How does a binder hold a surface where greasy side chains lie among charged ones, and covering the first risks stripping water from the second? That is the problem our nanobody faces on its target, an ABM domain-containing protein from Aspergillus.

Here is the target: MAEIHLIATLRPAPGKAAEVHPSHFLPRFALRRSLFTDLQLRQILCETAENVEQLEPSCLTFLLTECRRPDDTIEFKVIERWASQEALEQHQHKSWLRTMYTAFDERDLLAGPEEIEMLKVISGFTTR

And here is the starting nanobody: EVQLVESGGGLVQAGGSLRLSCVASGITSSTFGMAWYRQPPGNERDWVATIRPPSKRYADSVKGRFTVSRDNAKNTLYLQMNSLEPEDTATYYCWDIFRQIWGQGTLVTVSS

Backbone model:
Amino acid sequence: MAEIHLIATLRPAPGKAAEVHPSHFLPRFALRRSLFTDLQLRQILCETAENVEQLEPSCLTFLLTECRRPDDTIEFKVIERWASQEALEQHQHKSWLRTMYTAFDERDLLAGPEEIEMLKVISGFTTR
Amino acid sequence: EVQLVESGGGLVQAGGSLRLSCVASGITSSTFGMAWYRQPPGNERDWVATIRPPSKRYADSVKGRFTVSRDNAKNTLYLQMNSLEPEDTATYYCWDIFRQIWGQGTLVTVSS
């Protein structure tokens, strides 16, 4: 069975206006809430990474990473390696993955689509 | 070999509706992540909608007007487009997220 390598990229949504009164110091503009969506998205992705580590032994690598873009926004990249196509397909059926995507939608956490890049390894190694 | 074929495009008046279909052939396992993109004349492909059950997500420009759905038994992805505007004129493509394949596209022209 050939291993599956992929990178998922998740971009936090820009903030919405909003929480006008919880703090009295509301940011009047919706344009700047990416810090909160960054934190919420990070928390949910960390919980998912923990579930994958504990419950999916056929996942060989699952690294939640972040990078700062030139426009000072954050992107999350999840670097994944699966033992087989079957392992990846089983992952897609997990209830906690379904819960994760529901939370992304209900809280409006993503800007644009989640981007998935399926990778063909040409050379290199993962561990020594 | 997996192929995606879109259909249902055509000429429609502003305010009208169309339903696009994307049929997947050669599939040996379930497809769980599918999306619609569109390419307006002379422009790059723009994201329209993603379905990754139970999640459905839409670009802001189409929210409330477009609905993505999937019939798993027929391996068919749908895009219901209502309240069409001239700015929706584009070639519409389906995308299989995990197989990384595009369909060949179907043209939608919305006249004013």

All the structures and binding outcomes we discuss are computed predictions, not measurements. Numbering runs sequentially along each chain, without an antibody scheme.

At the outset, CDR1 meets the target helix around His93, CDR2 reaches from helical Tyr101 to the loop around Pro113, and CDR3 covers Leu88 and the strand bearing Ile116. Each step changes the best design so far, the parent.

## Step 1: CDR2 and CDR3

With Pro54Asn in CDR2 and Ile97Leu and Gln100Val in CDR3, this binder is predicted to grip far worse. The original residues touch target Arg98, Ile116 and Met118. The variant has no reliable placement, so we cannot single out a culprit.

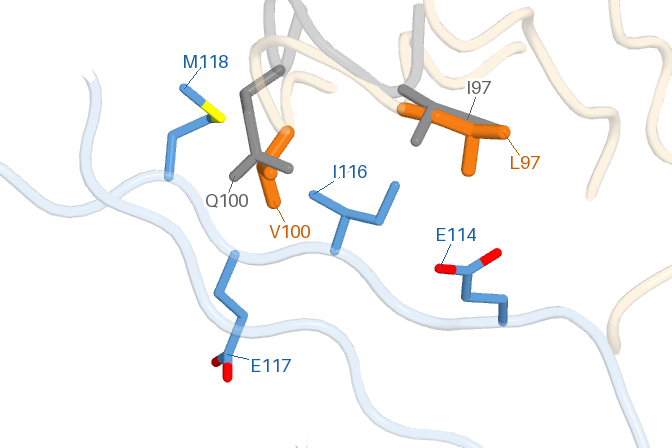
Gln100Val and Ile97Leu near target Ile116 and Met118, with old side chains gray, new ones orange and target residues blue. These views use one predicted model apiece and draw its polar contacts as dashes; the discussion ignores those that don't recur across predictions.

## Step 2: Position 55

Once Ser55Leu is made in CDR2, we expect a far looser grip than the parent's. Leucine still rests on target Tyr101 but cannot replace serine's hydrogen bond to Asp105. Binder Ser29, Phe32 and Trp47 also lose contacts, suggesting that leucine unsettles this particular parent's fit.

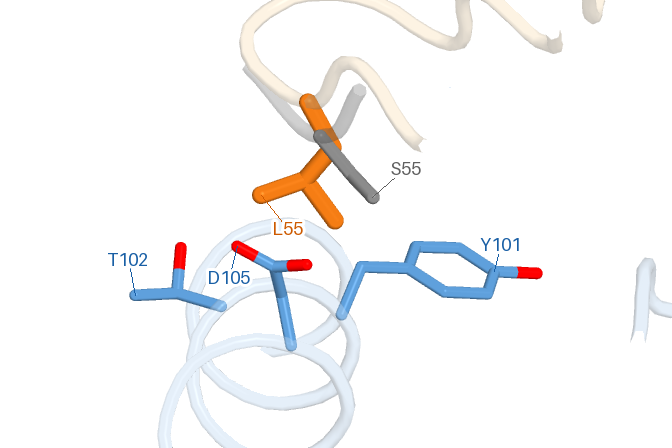
Ser55Leu beside target Tyr101 and Asp105.

## Step 3: Position 52

Arg52Pro, in CDR2, is likely a large setback for predicted binding. Arginine hydrogen-bonds to target Gln92 and Tyr101 and pairs with Glu114. Proline can do none of that and may distort the loop; no convincing complex emerges.

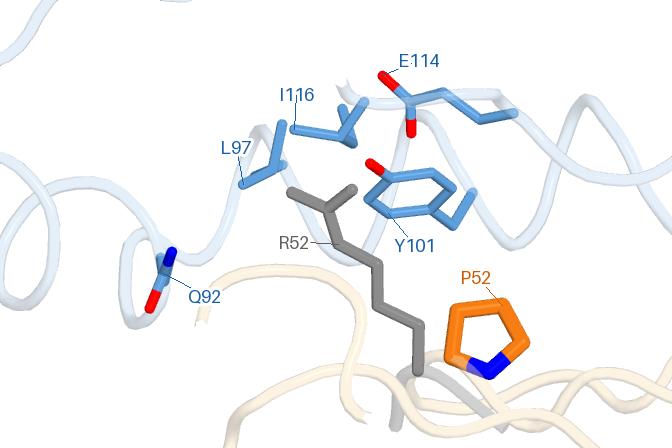
Arg52Pro among target Gln92, Tyr101 and Glu114.

## Step 4: Across CDR2

Arg52Ile, Pro54Phe, Ser55Leu and Arg57Ile may render the binder far less potent than the parent, as modelled. They remove polar links to the target, including those from binder Arg57 to the backbone of target Leu110 and Gly112. Where the greasy replacements settle is uncertain.

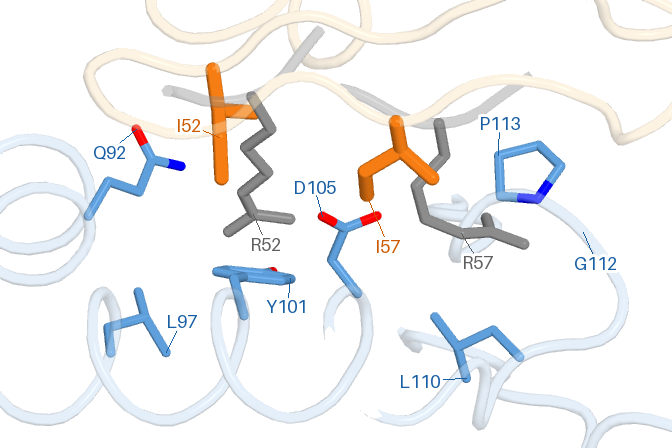
Arg57Ile and Arg52Ile near target Tyr101, Leu110 and Gly112.

## Step 5: Position 98

With Phe98Val in CDR3, the computed grip is worse. Valine keeps target Leu88 and Gln92 but loses Ile116, probably for lack of reach. A new salt bridge from binder Arg99 to target Glu89 appears, while binder Ser55 loses its hydrogen bond.

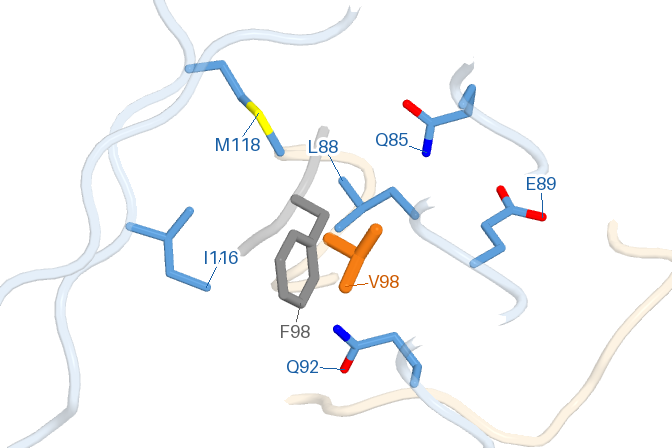
Phe98Val among target Leu88, Gln92 and Ile116.

## Step 6: CDR1 and the CDR2 arginines

Once Phe32Pro, Arg52Leu and Arg57Gln are made, the binder is expected to hold far more loosely. We give up a ring against target Gln92 and His93, plus two charged hydrogen-bond donors, and get no dependable arrangement. The starting design remains the parent.

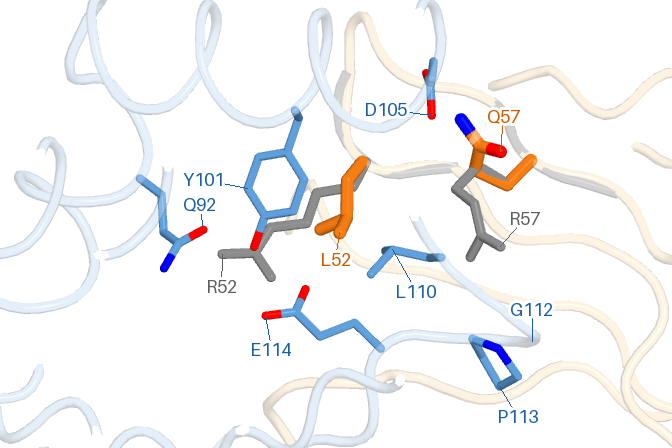
Arg57Gln and Arg52Leu, laid onto the parent's pose, near target Tyr101, Leu110 and Glu114.

## Step 7: Position 33

Gly33Phe, in CDR1, is likely an improvement in predicted binding. Glycine makes no lasting contact, whereas the ring lies against target Ile116. Covering that hydrophobic side chain seems to outweigh losing the salt bridge from binder Arg52 to target Glu114. We carry this change forward.

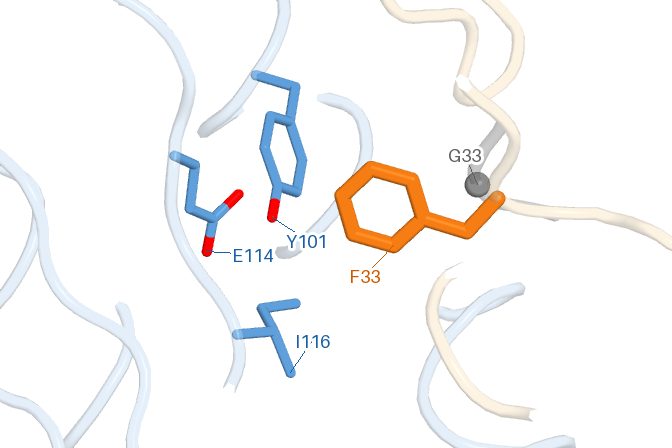
Gly33Phe beside target Tyr101, Glu114 and Ile116.

## Step 8: CDR1 and CDR2

Ser30Gly in CDR1, with Ser55Leu and Arg57Phe in CDR2, may make the modelled binder more potent than the parent. Gly30 only grazes target His93. Leu55 trades a hydrogen bond for packing against target Tyr101, Phe104 and Asp105, while Phe57 gives up arginine's bonds to the target backbone and spreads over Leu110, Gly112 and Pro113.

Notice that the same leucine hurt earlier. Perhaps it needs a hydrophobic neighbour such as Phe57, though nothing isolates that effect. All three changes enter the parent.

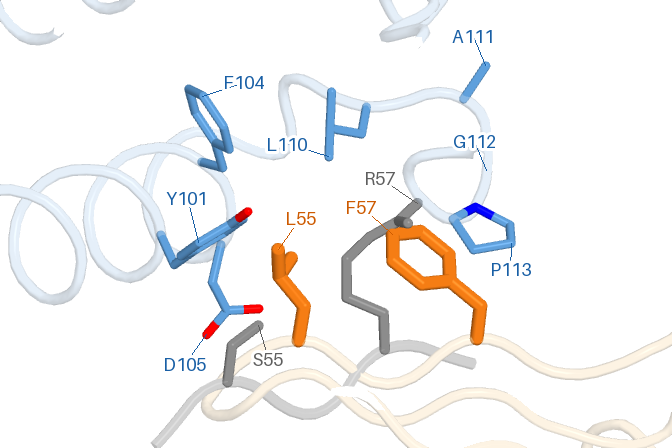
Arg57Phe and Ser55Leu against target Tyr101, Phe104, Leu110 and Pro113.

## Step 9: Position 53

With Pro53Val in CDR2, the predicted grip is about the same. Either residue merely brushes target Tyr101, so little seems at stake here. The parent keeps its proline.

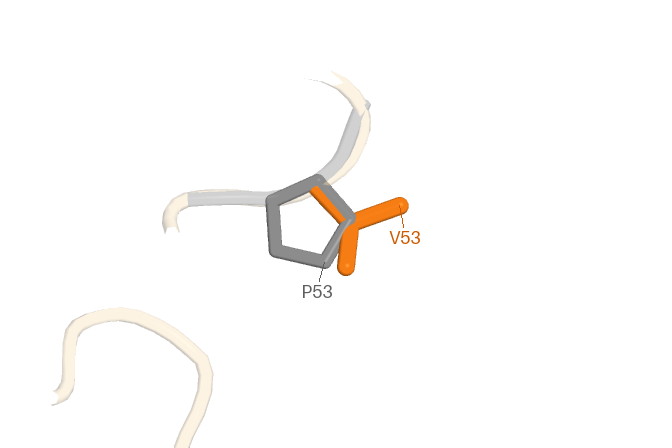
Pro53Val, with no target residue close enough to draw.

## Step 10: Positions 50, 57 and 97

Once Thr50Met and Phe57Gln are made in CDR2, with Ile97Met in CDR3, we expect a far looser hold. Met97 still meets target Ile116, but Met50 only skims target Pro113, where threonine packed. Gln57 exchanges the ring's broad contact for a hydrogen bond to target Gly112's backbone. Lost packing on this loop plausibly explains the drop, and the parent stands.

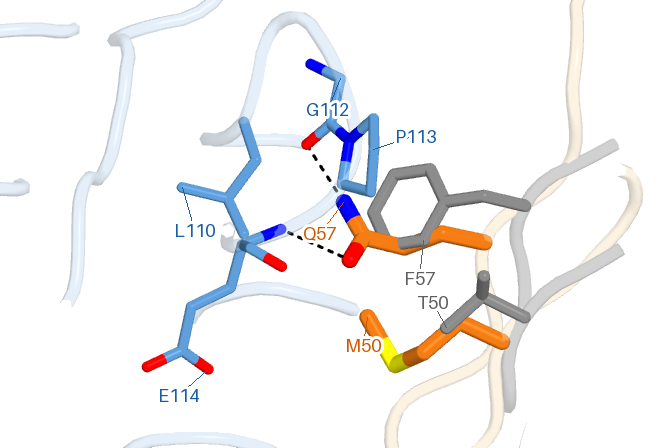
Phe57Gln and Thr50Met along target Leu110, Gly112 and Pro113.

## Step 11: All three loops

Gly30Arg, Arg52Asp and Ile97Leu, one in each CDR, are likely a large setback for computed binding. In the parent, Arg52 bonds to target Gln92 and leans on Tyr101. Aspartate is shorter and might be repelled by target Glu114, but without a trustworthy placement that is conjecture. We keep none of these.

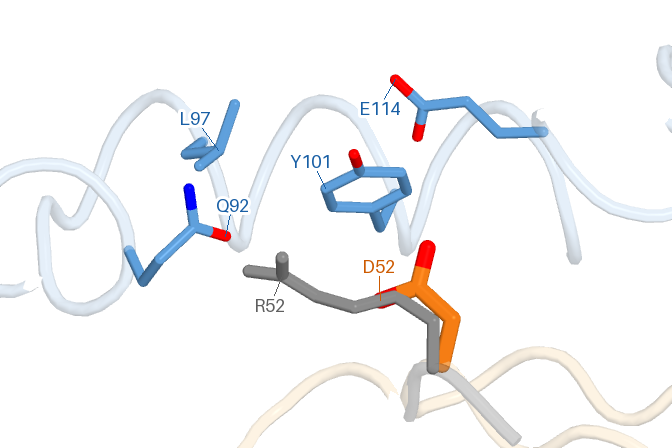
Arg52Asp, laid onto the parent's pose, near target Gln92, Tyr101 and Glu114.

## Step 12: Branched side chains

Thr31Ile in CDR1, Arg52Ile and Pro53Val in CDR2, and Ile97Val in CDR3 may yield a more potent binder, the prediction says. Ile52 surrenders arginine's hydrogen bonds to target Gln92 and nestles against Tyr101, Pro113 and Glu114. Val53 now packs against target Arg98 and bonds to it through the binder's backbone. Val97 retains target Ile116, and position 31 still makes no steady contact.

So Arg52 is replaceable in this setting, perhaps because its surroundings are now more hydrophobic. The credit belongs to the group, and all four changes go forward.

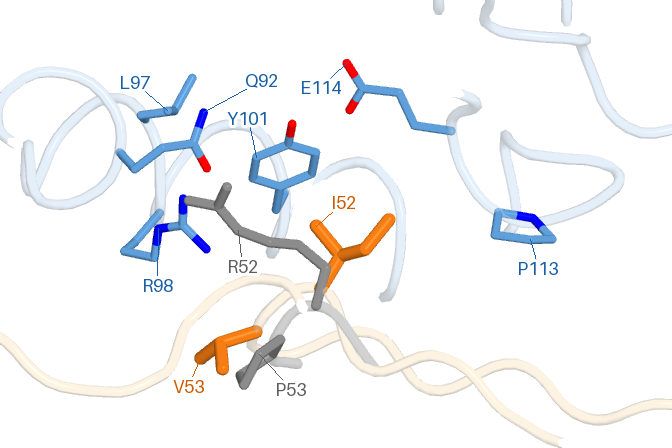
Arg52Ile and Pro53Val near target Arg98, Tyr101, Pro113 and Glu114.

## Step 13: Serine in CDR3

With Phe98Ser, this binder is predicted to grip far worse. The ring sits among target Leu6, Leu88, Gln92 and Ile116, a space that small, polar serine presumably cannot fill. The binder shifts, leaving serine faintly touching target Gln40 and Gln43. Phenylalanine stays.

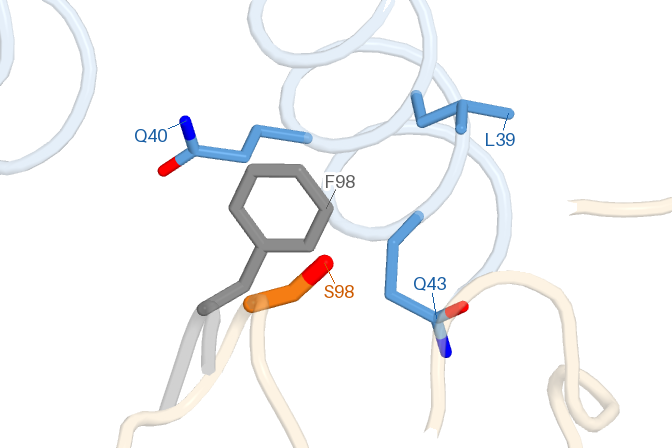
Phe98Ser near target Leu39, Gln40 and Gln43, with the parent laid onto the new pose.

## Step 14: CDR1 and CDR3

Once Gly30Leu and Phe33Leu are made in CDR1, with Arg99Ile in CDR3, the expected grip is looser than the parent's. Leu33 scarcely reaches target Glu114 and Ile116, which the ring covered, and Ile99 forfeits the salt bridge to target Glu89. Leu30 finds no steady partner, and CDR1 lets go of target His93. Any of these losses could matter, and we keep the parent.

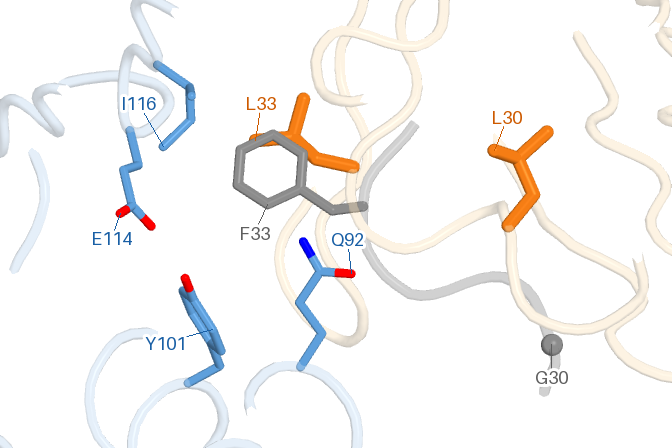
Phe33Leu and Gly30Leu with target Tyr101, Glu114 and Ile116.

## Step 15: Position 54

Pro54Arg, in CDR2, is likely a setback for modelled binding. Proline touches target Tyr101 and Thr102, while arginine keeps only Thr102. Binder Ile52 also loses target Pro113, so proline's rigid ring may help position the loop. The parent is unchanged.

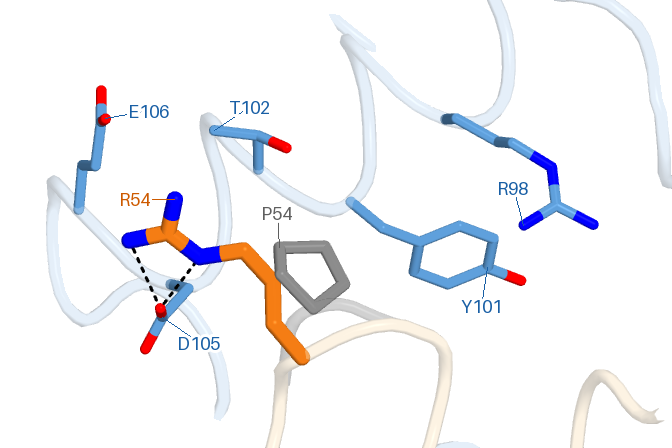
Pro54Arg beside target Arg98, Tyr101 and Thr102.

## Step 16: Three rings and an arginine

Phe32Tyr in CDR1, Phe57Leu in CDR2, and Phe98Pro and Arg99Ser in CDR3 may leave the binder far less potent, by prediction. They alter the residues holding target His93, Pro113, Leu88 and Glu89, respectively. No credible complex results, so we cannot divide the blame, and the changes are dropped.

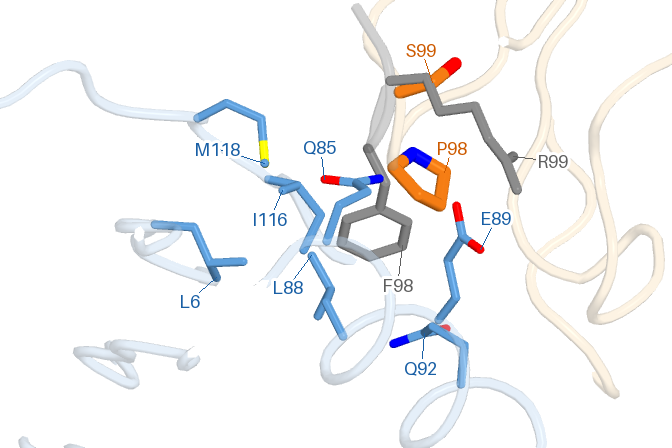
Phe98Pro and Arg99Ser, laid onto the parent's pose, near target Leu88, Glu89 and Ile116.

## What this target wants

The best design comes from step 12, and it is predicted to bind far better than the start.

Here is its sequence: EVQLVESGGGLVQAGGSLRLSCVASGITSGIFFMAWYRQPPGNERDWVATIIVPLKFYADSVKGRFTVSRDNAKNTLYLQMNSLEPEDTATYYCWDVFRQIWGQGTLVTVSS

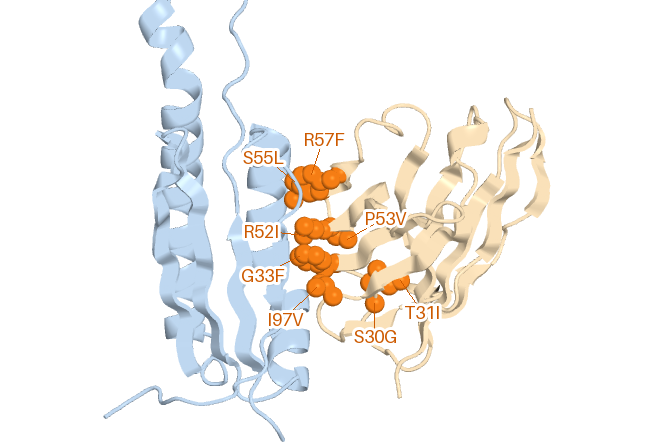
The final complex, with the target pale blue, the binder pale orange and side chains that differ from the start as orange spheres.

The predictions favor an interface built around aromatic rings: binder Phe98 among target Leu6, Leu88 and Ile116, binder Phe33 over target Ile116, and binder Phe57 along the target loop from Leu110 to Pro113. Positions 33 and 98 have the cleanest evidence, because each is changed alone.

Around target Tyr101, they favor hydrophobic packing from binder Ile52, Pro54 and Leu55. Context matters, since that isoleucine and leucine also appear in designs that fare far worse. Polar contacts complete the modelled interface, with binder Ser29, the Val53 backbone and Arg99 meeting target His93, Arg98 and Glu89, respectively.

The predictions argue against shrinking those rings, placing proline at binder position 52 or arginine at 54, and, less certainly, putting a negative charge at 52. At this site, a hydrogen bond appears worth giving up when well-fitted packing takes its place.